Client: What is the target, and where does the binder sit?

Consultant: The target is a two-component response regulator, possibly just one domain of it. The binder, a nanobody, sits across helices, a strand and adjoining loops. All structures and outcomes here are computed predictions, plausible but not verified by measurement.

Client: The target sequence is: MAEKPYILIIEDDPYILKMYELKLGMEGYEVKTAINGKIGVDKVSERKPDLILLDILMPEMDGFEVLEHLKGDPDTKNLPVLVLSNLGQEDHINKAMSFGVQGFIVKSQYTPSQVVDAIKGVIKKK

The starting nanobody, numbered sequentially along its chain, is: QVQLQESGGGLVQAGGSLRLSCAASGSGYVTSTMGWYRQAPGKEREFVAGISSSRRTNYADSVKGRFTISRDNDTVYLQMNSLKPEDTAVYYCAALFSKPSSPGFLRLYWGQGTQVTVSS

Each variant is compared with the parent sequence, the best so far. What about S53P in CDR2, where serine hydrogen-bonds to target E90?

Consultant: It ranks better and is carried forward. Proline only grazes E90, so the gain may come from stiffening the loop.

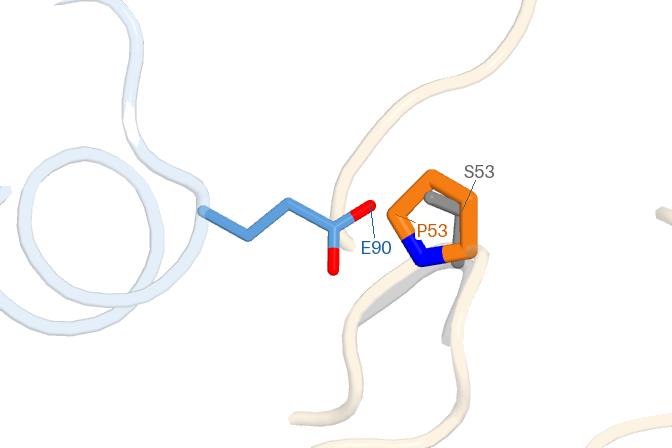
S53P beside target E90, with the old side chain gray, the new one orange and target residues blue. Only one of the repeated predictions is pictured each time, with dashes for its possible hydrogen bonds; the text follows the consensus of the predictions, so the two can differ.

Client: And G35Y in CDR1? The glycine lightly touches target M97.

Consultant: The predicted loss is large, with no reliable binding arrangement. There is probably no room for a ring here.

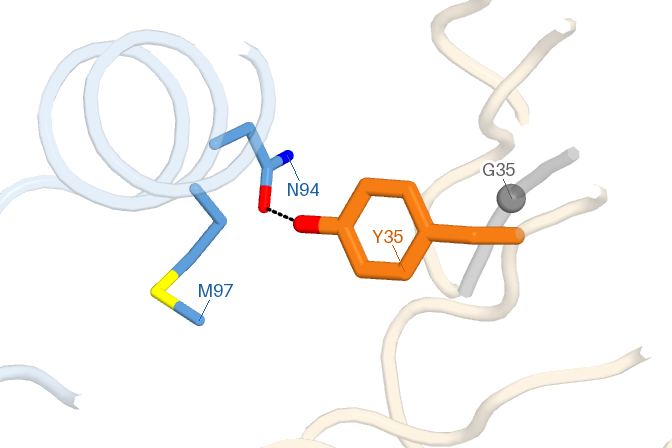
G35Y with target N94 and M97.

Client: In CDR3, G104 makes backbone hydrogen bonds to target V106 and Y110. What does G104R do?

Consultant: It ranks far worse. Arginine keeps the V106 bond and rests against target V106, Q109 and Y110, but the Y110 bond goes. The loop may need glycine's small size or backbone freedom.

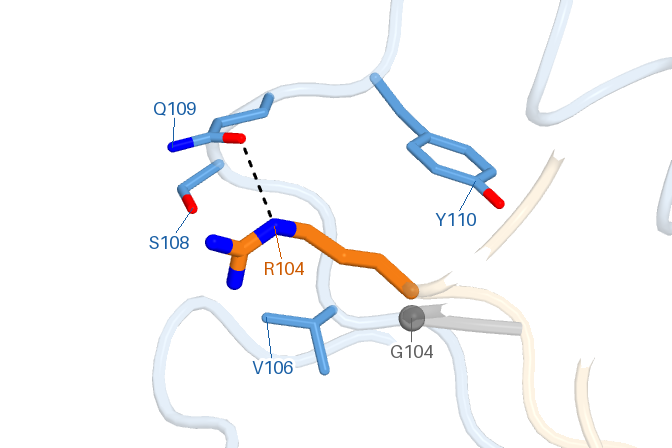
G104R with target V106, S108, Q109 and Y110.

Client: What of S32L+I51F? S32 in CDR1 brushes target I93, and I51 in CDR2 brushes target N94.

Consultant: The pair is far inferior by the score, and the model cannot place it with confidence. Either larger side chain could disturb the loops.

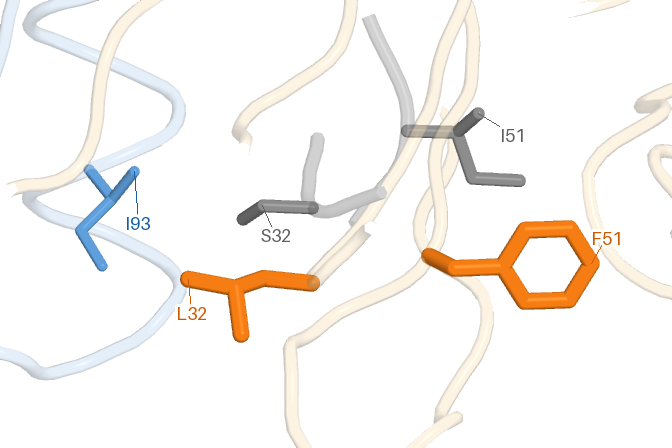
S32L+I51F with target I93.

Client: L108 in CDR3 lies against target M97 and G100 and pairs its backbone with target Q102. How does L108E fare?

Consultant: Predicted binding is sharply reduced, and no dependable pose emerges. A charge is probably costly on this nonpolar patch.

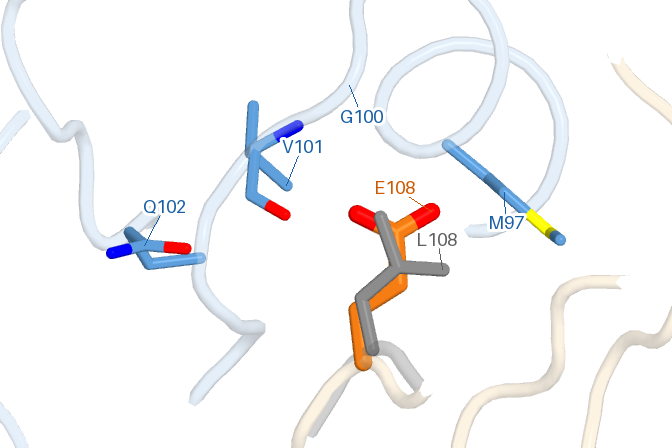
L108E with target M97, G100, V101 and Q102.

Client: L96, also in CDR3, touches target M97. What happens with L96I?

Consultant: It ranks much worse. Isoleucine reaches target I93 as well as M97, and binder F105 gains contact with target Y110, but binder G104 loses its bond to Y110. Branching next to the backbone may shift the loop.

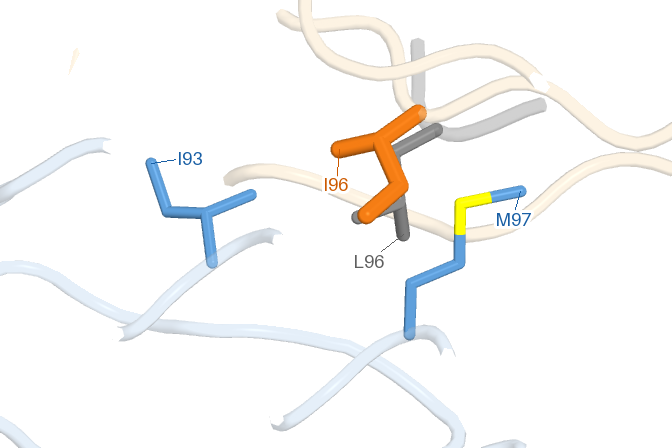
L96I with target I93 and M97.

Client: T33 in CDR1 hydrogen-bonds to target N94 and sits against N94 and M97. What about T33R?

Consultant: That is a predicted loss. Arginine trades those contacts for a salt bridge with target E90. In the framework, binder Y37 moves its hydrogen bonding from the target's M97 and G100 backbone to N94, and binder E44 leaves target K77. The long side chain seems to displace the binder.

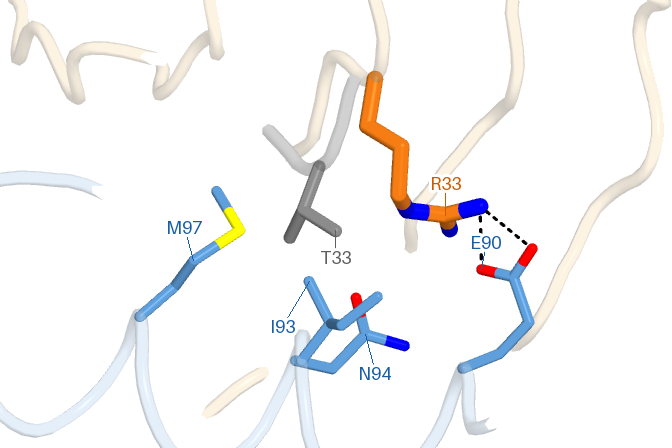
T33R with target E90, I93, N94 and M97.

Client: And L108W, replacing the leucine that lies on target M97 and G100?

Consultant: It is far inferior by the score, with no trustworthy pose. Taken with the glutamate result, this suggests the spot needs modest size as well as nonpolar character.

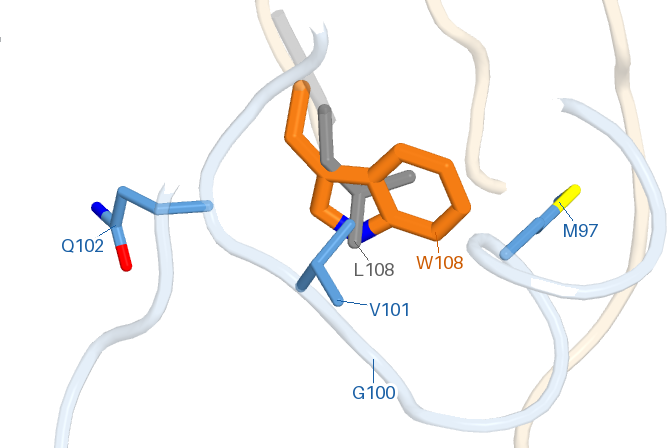
L108W with target M97, G100, V101 and Q102.

Client: What about M34L+G104Q? M34 in CDR1 skims target M97, and G104 has its backbone bonds to target V106 and Y110.

Consultant: The predicted loss is large. Leucine still skims M97. Glutamine keeps the V106 bond, touches target Q109 and Y110 and hydrogen-bonds to target Q114, but binder positions 102, 104 and 105 all lose their backbone bonds to Y110. The resemblance to G104R points to the glycine's replacement, though M34L may contribute.

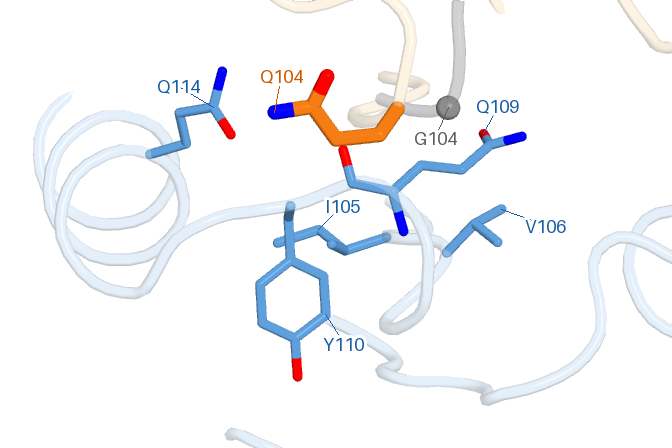
G104Q with target I105, V106, Q109, Y110 and Q114.

Client: How does T33I do, in place of the threonine bonded to target N94?

Consultant: It ranks worse. Isoleucine touches target I93, N94 and M97 but has no hydroxyl. Both replacements here lose the N94 hydrogen bond, so it likely matters.

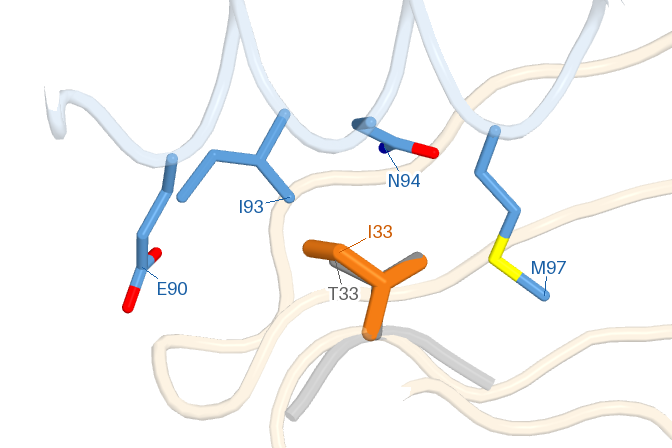
T33I with target E90, I93, N94 and M97.

Client: S54 in CDR2 hydrogen-bonds to target E90. What does S54G do?

Consultant: Predicted binding is essentially unchanged, so the parent sequence stays. Glycine bonds to E90 through its backbone, which apparently makes the hydroxyl dispensable.

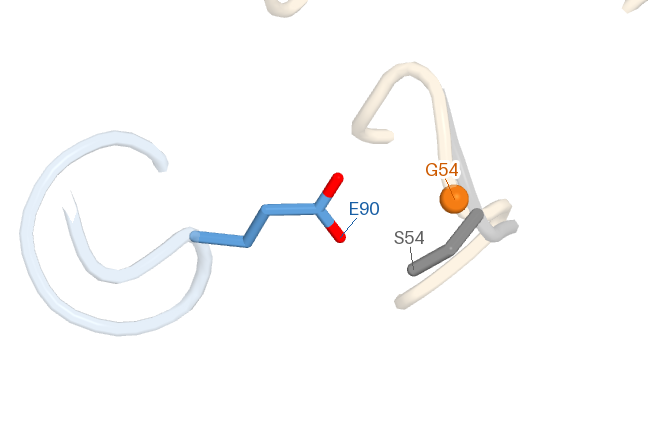
S54G with target E90.

Client: And M34Y+S54V, changing the methionine near target M97 and that same serine on target E90?

Consultant: This variant ranks far worse and has no convincing pose. Position 34 usually faces the nanobody core, where tyrosine may not fit, while valine may crowd E90. The two effects cannot be separated.

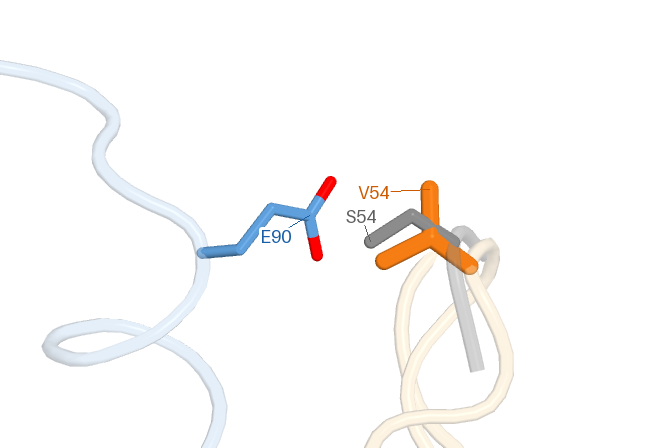
S54V with target E90.

Client: F105 in CDR3 rests on target I105, A118 and V122, and its backbone bonds to target Y110. What about F105D?

Consultant: It is superior by the score and becomes the parent sequence. Aspartate keeps the Y110 bond and gives up the nonpolar contacts, while binder R107 gains a hydrogen bond to the backbone of target A118. Removing the ring may let R107 approach, though the contacts explain the gain only partly.

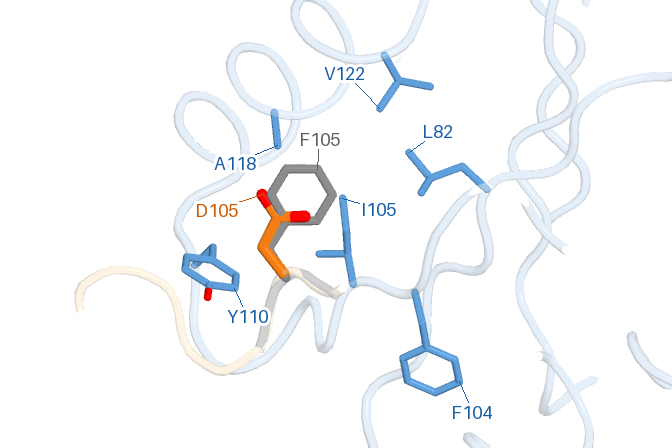
F105D with target L82, F104, I105, Y110, A118 and V122.

Client: What of T31V+L96F? T31 in CDR1 has no stable contact, and L96 touches target M97.

Consultant: Predicted binding is improved, and both replacements are kept. Valine makes no stable contact either, while phenylalanine spreads over target I93, M97, V101 and G103. Binder S102 adds a hydrogen bond to target Y110. The ring plausibly fills this patch without isoleucine's branching near the backbone, but neither replacement is tested alone.

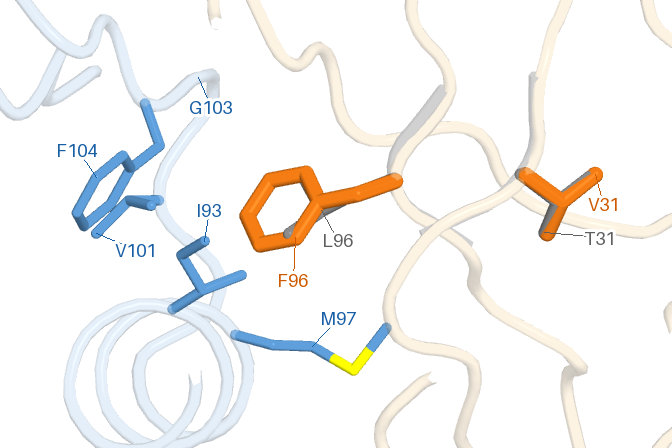
T31V+L96F with target I93, M97, V101, G103 and F104.

Client: P53 only grazes target E90. How does P53T compare?

Consultant: It is inferior by the score. Threonine hydrogen-bonds to E90, but binder R56 loses a backbone bond to target N94, and binder F96 loses target V101. As with serine, that E90 bond seems worth less than proline's hold on the loop.

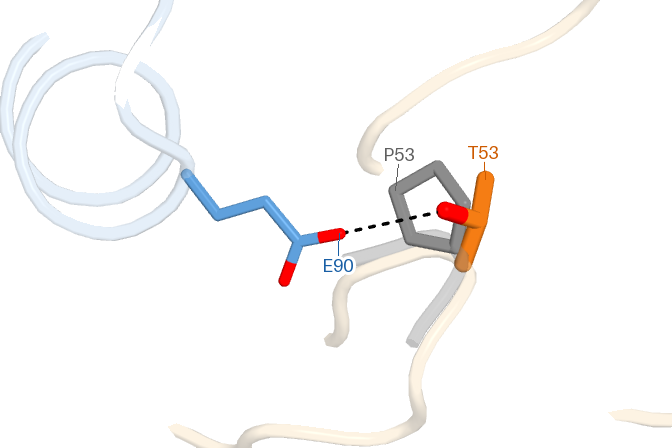
P53T with target E90.

Client: And S32W+D105V? S32 brushes target I93, and the D105 backbone bonds to target Y110.

Consultant: Together they give a predicted loss. Tryptophan lies against I93, and valine touches target I105, Y110 and A118 without the backbone bond. Binder S102 loses a hydrogen bond to Y110, and binder L108 leaves target M97. Either replacement might be unsettling CDR3.

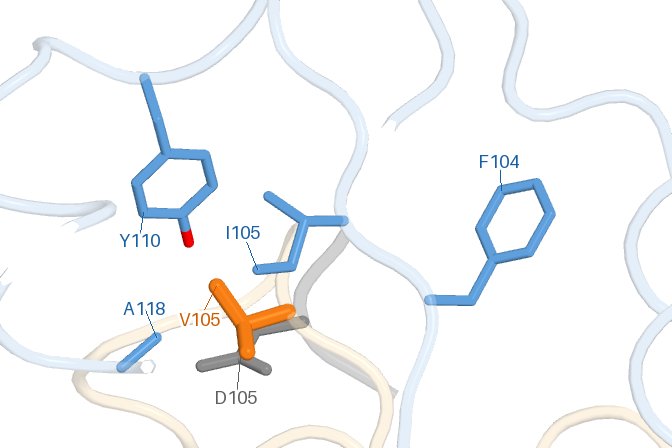
D105V with target F104, I105, Y110 and A118.

Client: Which design is best overall?

Consultant: The one with T31V+S53P+L96F+F105D, which ranks far better than the start and has a confidently predicted interface. Its sequence is: QVQLQESGGGLVQAGGSLRLSCAASGSGYVVSTMGWYRQAPGKEREFVAGISPSRRTNYADSVKGRFTISRDNDTVYLQMNSLKPEDTAVYYCAAFFSKPSSPGDLRLYWGQGTQVTVSS

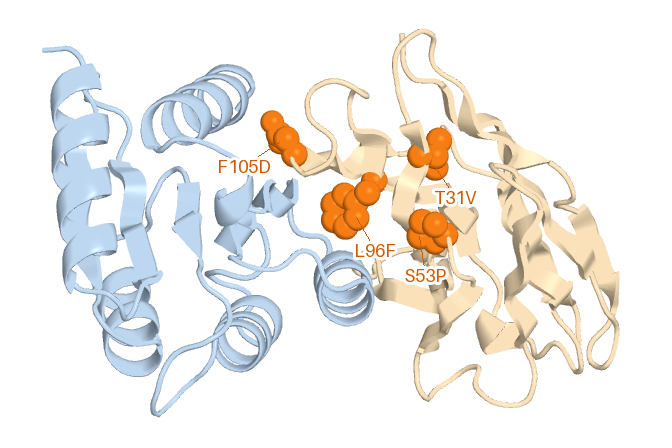
The whole final complex, with the target pale blue, the binder pale orange and side chains that differ from the start as orange spheres.

Client: So what does this target want from a binder?

Consultant: The predictions favor a CDR3 that pairs with the target's backbone, joining binder G104, L106 and L108 to target V106, F104 and Q102 respectively, with hydrogen bonds to target Y110 alongside. In the binder, they favor glycine at 104, leucine at 108 and probably phenylalanine at 96, the last two meeting target M97. Aspartate is preferred to phenylalanine at 105.

Along the target's helix, they favor threonine at binder position 33 for N94, proline at 53, and serine or glycine at 54 for E90. Binder R56 forms a salt bridge with target D91, and framework Y37, E44 and F47 add contacts, though none of these four is varied.

The predictions argue against bulk at binder positions 35 and 104, glutamate or tryptophan at 108, isoleucine at 96, and new contacts that cost the hydrogen bond to target N94.